# Refining a minibinder against a phage DUF7574 protein

The target is a DUF7574 domain-containing protein from an unclassified Caudoviricetes phage, and the sequence shown may be a single domain of it.

Target sequence: MALVTKFNYETMTNEAVPGTEDFIAVHDFYGGGYDWSSFHAYYSPSARRFFWYTDSGCSCYGPMESVDSIGDFEVGSREDLIRAWNAWAVVTRDYDVTLDEKISGALEIRRFKEAA

Starting binder, 94 residues: MSLAEKKFEIIQRAAYRVINSSHDEGIEEYFGSEEALDEFMELLIKRYKKFKKDPSEENLEDFFDELLDFVEKKMKDEKVKESLKNLIKELKKQ

Co-folded model of the target and the binder:
């Protein structure tokens, strides 16, 4: 089952976002309340690269609704992803992501095991 | 927010800044190894969870003692070690 999907109103089905079919979850963070912030990170075994997407919004829509293809993601190495998470965490308000969550997220990315 | 809670926040934020700086300046320079960085991060997560359950002066002092021991024995960069040690000593005086 694909991790990144978008509802297709012509077929009335959820379909994988093109290019993301082999994504493995690395770190999936959602924080806040009425106003929310999120950070979504994946690994593609075929590309041997990490992909991530950040989002924010209010209760009127959910994370990643604007994602149409793999081209909408940032891409890079594990080190690039760690830097991206840390940079995002620094600028994201403490209400949405606590210090414990910032540290735990970085450690989760550092410990992700690249399989196949 | 109690005085113990304020002190806890101060040292946790300082430690997080050290973690972030190590990624920019060099993990080996700050900690000597990536394993030591991971141990530091695990210590912070452990003590955050413990202090959240019981934000007592006793838990704060135990955290300070464990952190001082780690800084002295496991960190490499002398400026970073001195900065953290001095902050902890200052907070203990208050």
């Amino acid at each position: 089952m694909a991790l990144v999907t978008k509802f297709n109103y012509e077929t009335m089905t959820n379909e994988a976002v093109p290019g993301t079919e082999d994504f493995i979850a690395v770190h999936d963070f959602y924080g806040g309340g009425y106003d929310w912030s999120s950070f979504h990170a994946y690994y593609s075994p075929s590309a041997r690269r990490f992909f991530w997407y950040t989002d924010s919004g209010c209760s009127c829509y959910g994370p990643m609704e604007s994602v149409d293809s793999i081209g909408d993601f940032e891409v890079g190495s594990r080190e690039d992803l760690i830097r991206a998470w840390n940079a995002w965490a620094v600028v994201t308000r403490d209400y949405d992501v606590t210090l414990d969550e910032k540290i735990s997220g970085a450690l989760e990315i550092r410990r992700f095991k690249e399989a196949a | 927010m109690s005085l113990a809670e304020k002190k806890f926040e101060i040292i946790q934020r300082a430690a997080y800044r050290v973690i972030n700086s190590s990624h920019d300046e060099g993990i080996e320079e700050y900690f000597g190894s990536e394993e030591a960085l991971d141990e530091f991060m695990e210590l912070l997560i452990k003590r955050y969870k413990k202090f959240k359950k019981d934000p007592s002066e006793e838990n704060l002092e135990d955290f300070f003692d464990e952190l001082l021991d780690f800084v002295e024995k496991k960190m490499k960069d002398e400026k970073v070690k001195e900065s953290l040690k001095n902050l902890i000593k200052e907070l203990k005086k208050q």

The site is mostly helical. On the target, L99, I103, A106 and L107 form a nonpolar strip bordered by the acidic D94 and D100 and the basic K102, R110 and R111. A neighboring helix adds I82, R83, N86, A89 and V90.

The binder meets this surface with helices 1 and 3. From helix 1, R13 pairs with the target's D94, while Y16, I19, N20 and H23 span the surface from L99 to I82. From helix 3, M41, L44 and I45 gather around the target's I103, and E34, D38 and E42 form salt bridges with its arginines.

Every structure and binding outcome here is computed, and none has been measured. Substitutions are always in the binder, and each design is built on and compared with the baseline, the best design so far.

## R13Q, I19S, E34M and L44M

Once R13Q, I19S, E34M and L44M are introduced, the predicted interaction with the target weakens sharply. The variant cannot be placed reliably, so only the old contacts offer clues.

The binder's R13 and E34 form salt bridges with the target's D94 and R110, which neutral glutamine and methionine cannot reproduce. Its I19 and L44 both touch the target's I103, and serine in particular offers that residue little nonpolar surface. Any of these changes could contribute, and none is kept.

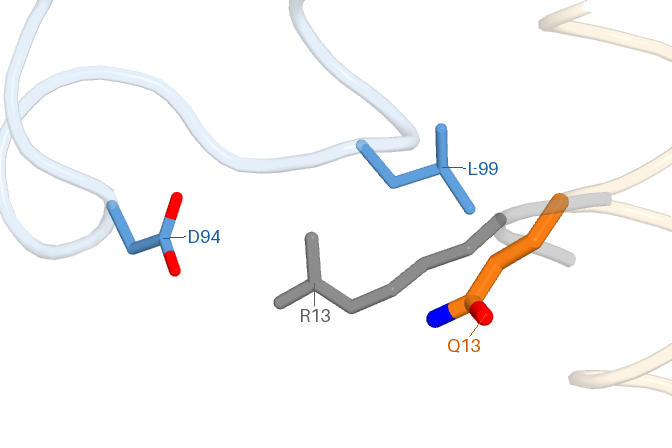
R13Q near the target's D94 and L99, with the old side chain in gray, the new one in orange and target residues in blue. These views use one predicted model apiece and draw its polar contacts as dashes; the discussion ignores those that don't recur across predictions.

## E34K

If the binder takes on E34K, its engagement with the target will likely be impaired. Lysine keeps the backbone hydrogen bond to the target's R110 and lies against that residue, but the salt bridge is gone.

Replacing an attractive charge pair with two neighboring positive charges is the probable cause. A new hydrogen bond from the binder's H23 to the target's N86 does not appear to compensate, and E34 stays.

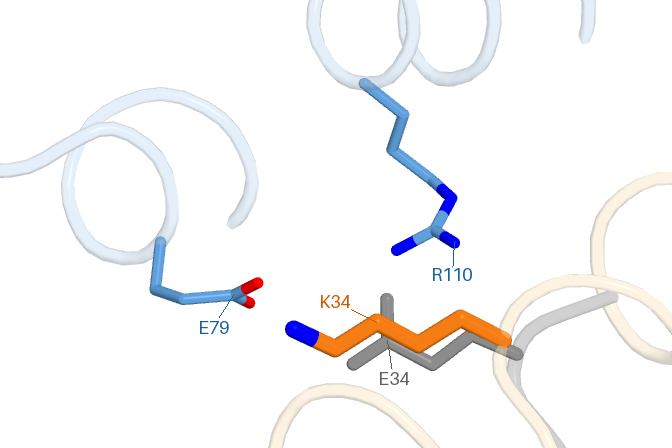
E34K with the target's E79 and R110.

## Q12Y, R13E, Y16H and E42Y

The predicted outcome for Q12Y, R13E, Y16H and E42Y, relative to the baseline, is a large loss. No dependable model of the complex emerges.

R13E reverses the charge facing the target's D94, and E42Y removes the acid that pairs with its R111. Y16H puts a smaller, more polar ring where tyrosine covers the target's L99, K102 and I103. Q12Y adds bulk where glutamine only grazes L99 and I103. Their effects cannot be separated, and the baseline stands.

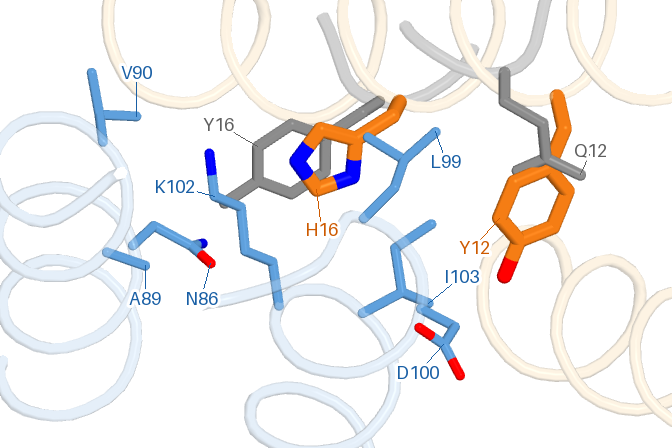
Y16H and Q12Y among the target's N86, A89, V90, L99, D100, K102 and I103.

## E9Q, N20Q, E34P and Y48H

Here is what E9Q, N20Q, E34P and Y48H do to this binder: they lower its predicted affinity. The binder's Q20 and H48 still meet the target's N86 and D100, respectively, and Q9 now brushes its L99.

The clearest casualty is the salt bridge to the target's R110, since P34 retains only the backbone hydrogen bond. That echoes E34K, although proline may also strain the helix and the other substitutions may share the blame. The set is dropped.

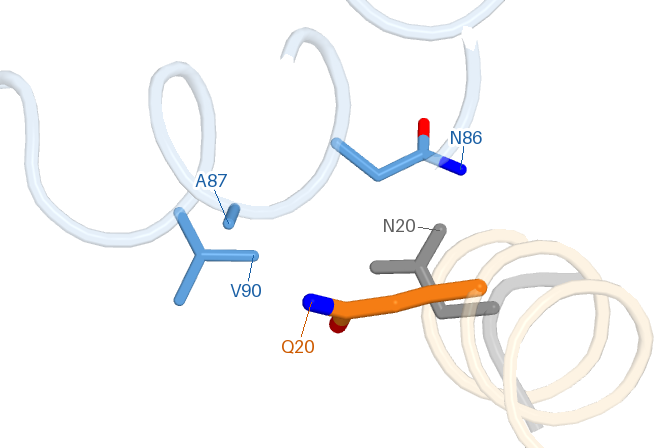
N20Q beside the target's N86, A87 and V90.

## Q12V

All told, the Q12V variant is predicted to bind the target much more strongly. Where glutamine only skims the target's L99 and I103, valine settles against L99. The binder's Y48 also gains contact with that leucine.

A compact nonpolar side chain probably suits L99 better than a flexible amide, which is costly to bury without a hydrogen-bonding partner. The leucine is now held from both helix 1 and helix 3, and Q12V enters the baseline.

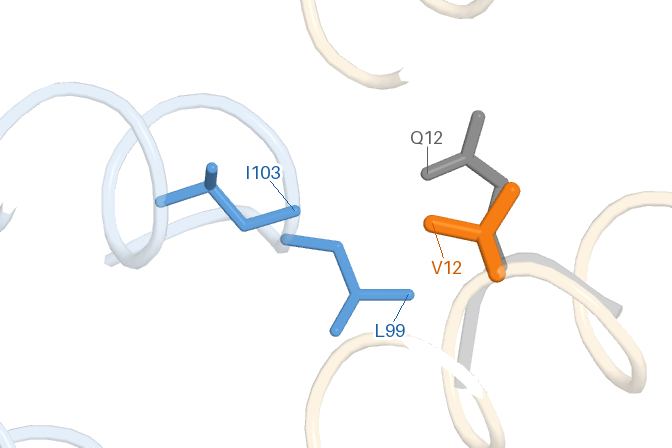
Q12V with the target's L99 and I103.

## E58K

Once E58K is introduced, the modelled interaction persists essentially unaltered. Position 58 lies on the binder's helix 4, where neither glutamate nor lysine makes lasting contact with the target. The same charge reversal that matters at position 34 seems to have nothing to act on here, and the baseline keeps E58.

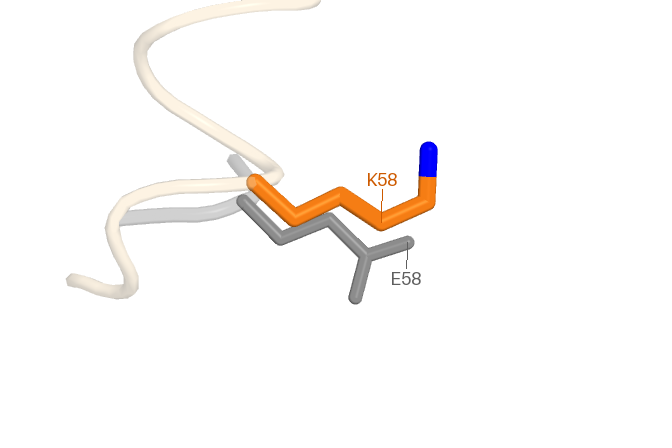
E58K, with no target residue near enough to be drawn.

## N20V

If the binder takes on N20V, its engagement with the target will likely be enhanced. Valine rests against the target's N86, just as asparagine does. The new contacts arise nearby: the binder's Y16 reaches the target's V90, and its H23 forms a hydrogen bond with R110.

A small branched side chain may let helix 1 seat more snugly, though the contacts alone do not establish this. A polar target residue evidently need not have a polar neighbor. N20V is carried forward.

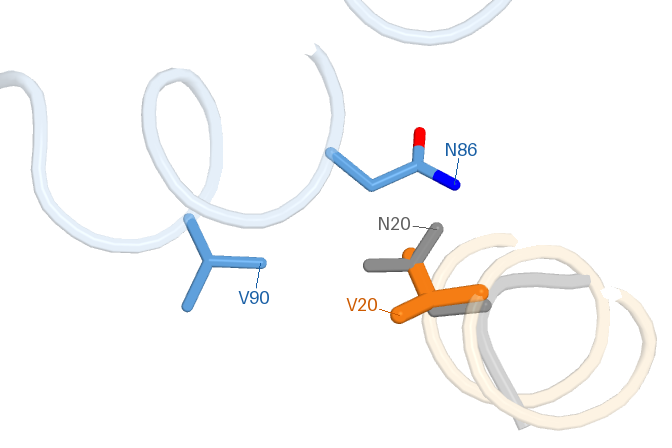
N20V beside the target's N86 and V90.

## R13Y, L37K, E42T and L44R

Against the baseline, the computed outcome for R13Y, L37K, E42T and L44R is a heavy loss. The variant has no trustworthy placement on the target.

R13Y and E42T remove the charges that pair with the target's D94 and R111. L37K brings a positive charge to the target's R110, and L44R puts another where leucine meets the nonpolar I103. Each is chemically unpromising, but none is tested alone here. All four are discarded.

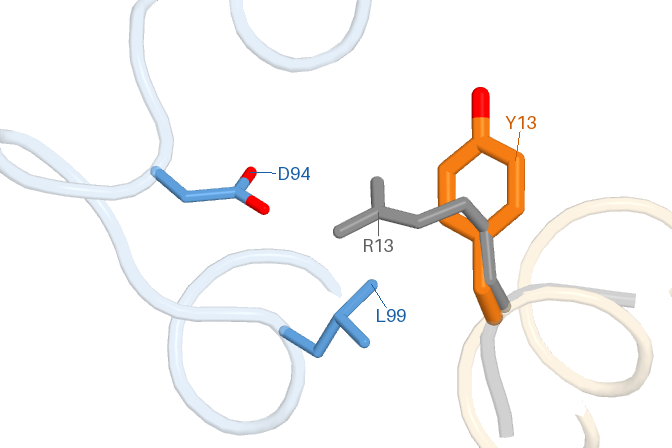
R13Y, laid onto the baseline's pose, near the target's D94 and L99.

## S83G

Here is what S83G does: it leaves predicted affinity about the same. The binder's position 83, on helix 5, has no persistent target contact as either serine or glycine. Glycine generally makes a helix less stable, but no such cost shows in this comparison. The serine stays.

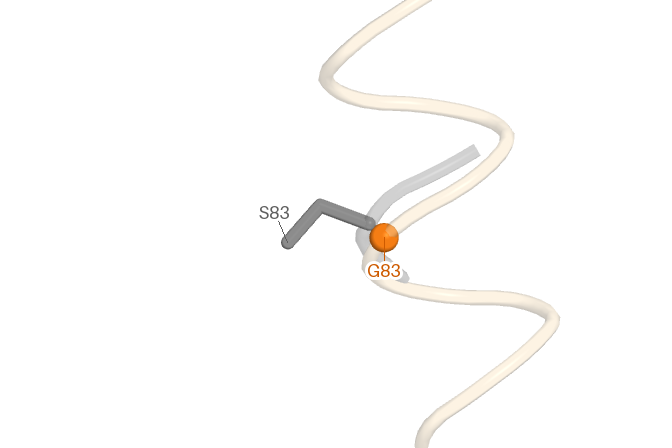
S83G, with no target residue within drawing range.

## I45S

Overall, the I45S variant is expected to bind more weakly. Isoleucine lies against the target's I103 and S104, whereas serine gives up both and forms a hydrogen bond with its D100. The binder's K49 also gains a salt bridge to D100.

New polar contacts do not guarantee improvement. They must compete with water, and here they probably fail to repay the lost nonpolar packing. The baseline retains I45.

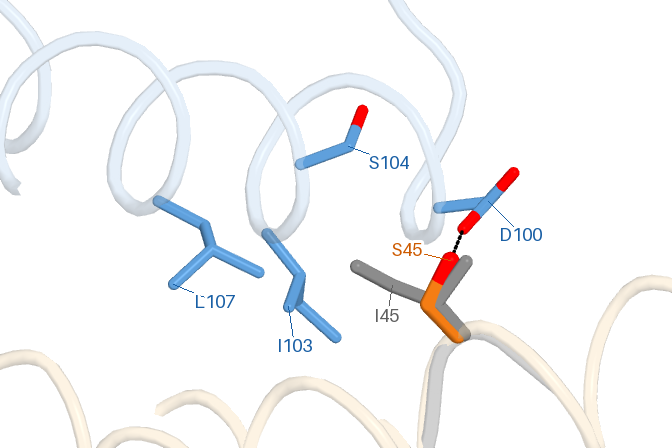
I45S with the target's D100, I103, S104 and L107.

## Y16F, D24N, E28K and L67F

Once Y16F, D24N, E28K and L67F are introduced, the predicted interaction strengthens. Like tyrosine, the binder's F16 contacts the target's V90, K102 and I103, but it trades L99 for A89. Losing the hydroxyl may suit these largely nonpolar surroundings.

D24N reduces a salt bridge with the target's R83 to a glancing contact, so the design improves without that charge pair. The binder's positions 28 and 67 make no sustained target contact before or after. No single substitution can be credited, and all four join the baseline.

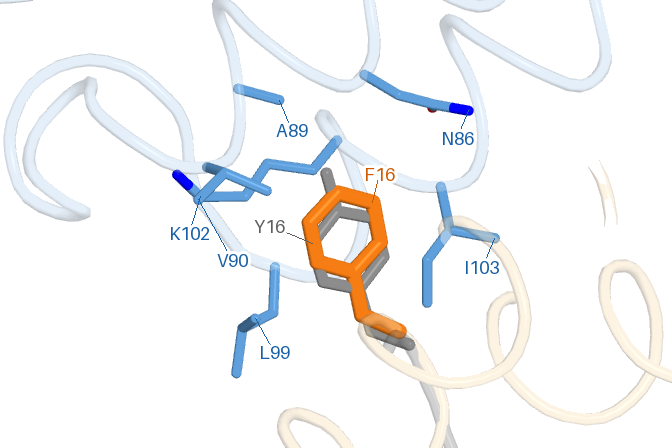
Y16F among the target's N86, A89, V90, L99, K102 and I103.

## L37Y

If the binder takes on L37Y, its engagement with the target will likely be severely impaired. Tyrosine still lies against the target's R110, as leucine does, but the surrounding network changes.

The binder's H23 loses its hydrogen bond to R110 and bonds to the target's E79 instead. The backbone hydrogen bond from the binder's E34 to R110 also disappears, and its D38 leaves the target's L107 to press against R110. The larger ring probably crowds the arginine and unsettles its partners. L37 is retained.

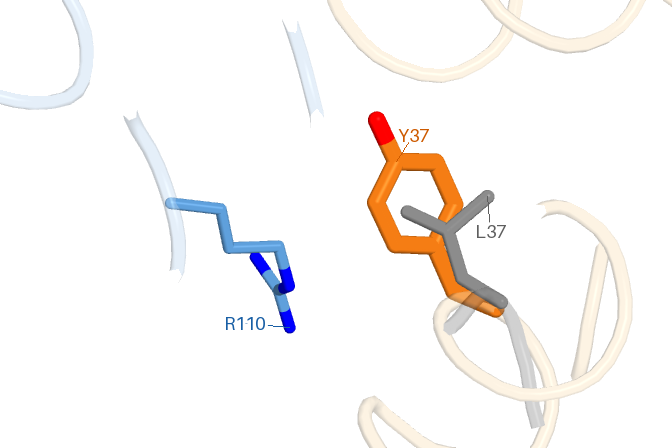
L37Y beside the target's R110.

## R13T, N24E, M41V and K49R

With the baseline as reference, the predicted outcome for R13T, N24E, M41V and K49R is a steep loss. The bound arrangement is too uncertain to interpret.

The binder's M41 reaches the target's I103, A106, L107 and R110, a span that the shorter valine is unlikely to cover. R13T removes the charge paired with the target's D94. The binder's N24 and K49 only brush the target's R83 and D100, so they have less to lose. The first two changes are therefore the likelier culprits, although neither is isolated. The baseline is unchanged.

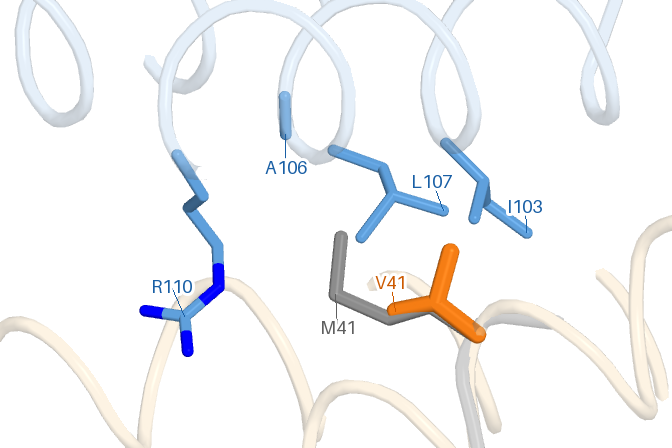
M41V, laid onto the baseline's pose, with the target's I103, A106, L107 and R110.

## E9D

Here is the effect of E9D: computed affinity is roughly unchanged. The binder's E9 sits close to the target's D94, which is also negative. Aspartate shortens the side chain but keeps the like charges close, so any repulsion presumably remains. E9 stays.

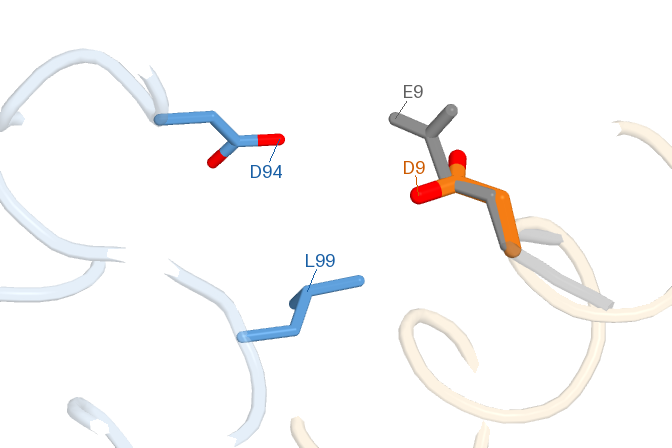
E9D near the target's D94 and L99.

## F16E

On balance, the F16E variant is predicted to bind more weakly. Glutamate keeps contact with the target's K102 and I103 and picks up L99, but loses A89 and V90. It forms no salt bridge with K102, and the binder's R13 now sits close to that like-charged lysine.

An acid seems a poor replacement for a ring that covers nonpolar surface, even with a basic residue nearby. The baseline keeps F16.

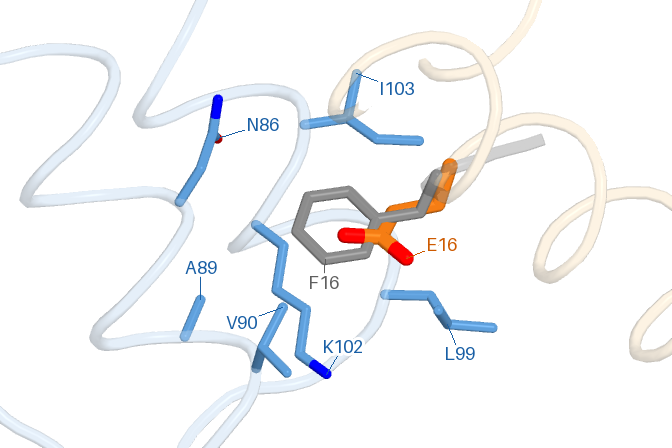
F16E among the target's N86, A89, V90, L99, K102 and I103.

## K85L

Once K85L is introduced, the predicted interaction holds about steady. Neither lysine nor leucine at this helix 5 position engages the target consistently. Added nonpolar surface appears to offer little when it has nothing on the target to cover, and the substitution is not adopted.

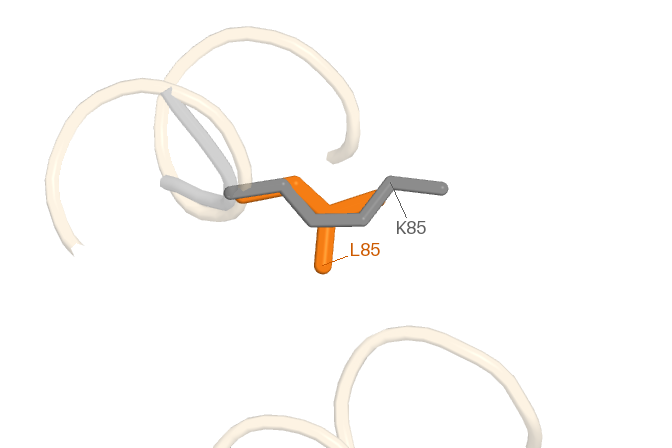
K85L, with no target residue close enough to show.

## The final design

The best design overall carries Q12V, Y16F, N20V, D24N, E28K and L67F. It is predicted to bind far better than the starting binder, and its interface is modelled with confidence.

Final sequence: MSLAEKKFEIIVRAAFRVIVSSHNEGIKEYFGSEEALDEFMELLIKRYKKFKKDPSEENLEDFFDEFLDFVEKKMKDEKVKESLKNLIKELKKQ

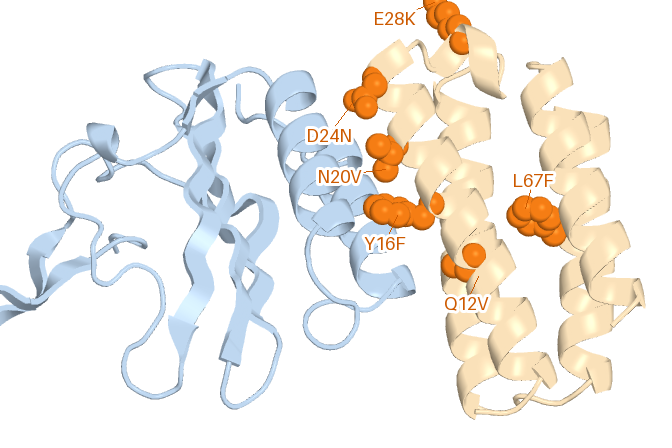
The whole final complex, with the target in pale blue, the binder in pale orange and side chains that differ from the start as orange spheres.

## What this target wants from a binder

The predictions favor nonpolar coverage of the target's strip from L99 to L107. On binder helix 1, that means valine at 12 against L99, an aromatic ring at 16 over V90 and I103, and valine at 20 beside N86. On helix 3, isoleucine at 45 is preferred to serine. The binder's I19, M41, L44 and Y48 complete the modelled core, though none is varied alone.

Around that core, the predictions favor complementary charges: acids at binder positions 34, 38 and 42 for the target's R110 and R111, and arginine at 13 for its D94. Position 34 has the most direct support. Every design that replaces R13 fares far worse, but always with other substitutions present.

The predictions argue against a positive charge at binder position 34, a bulky ring in place of L37, an acid at 16, and trading core packing for polar contacts. Substitutions away from the interface, at 58, 83 and 85, make little predicted difference.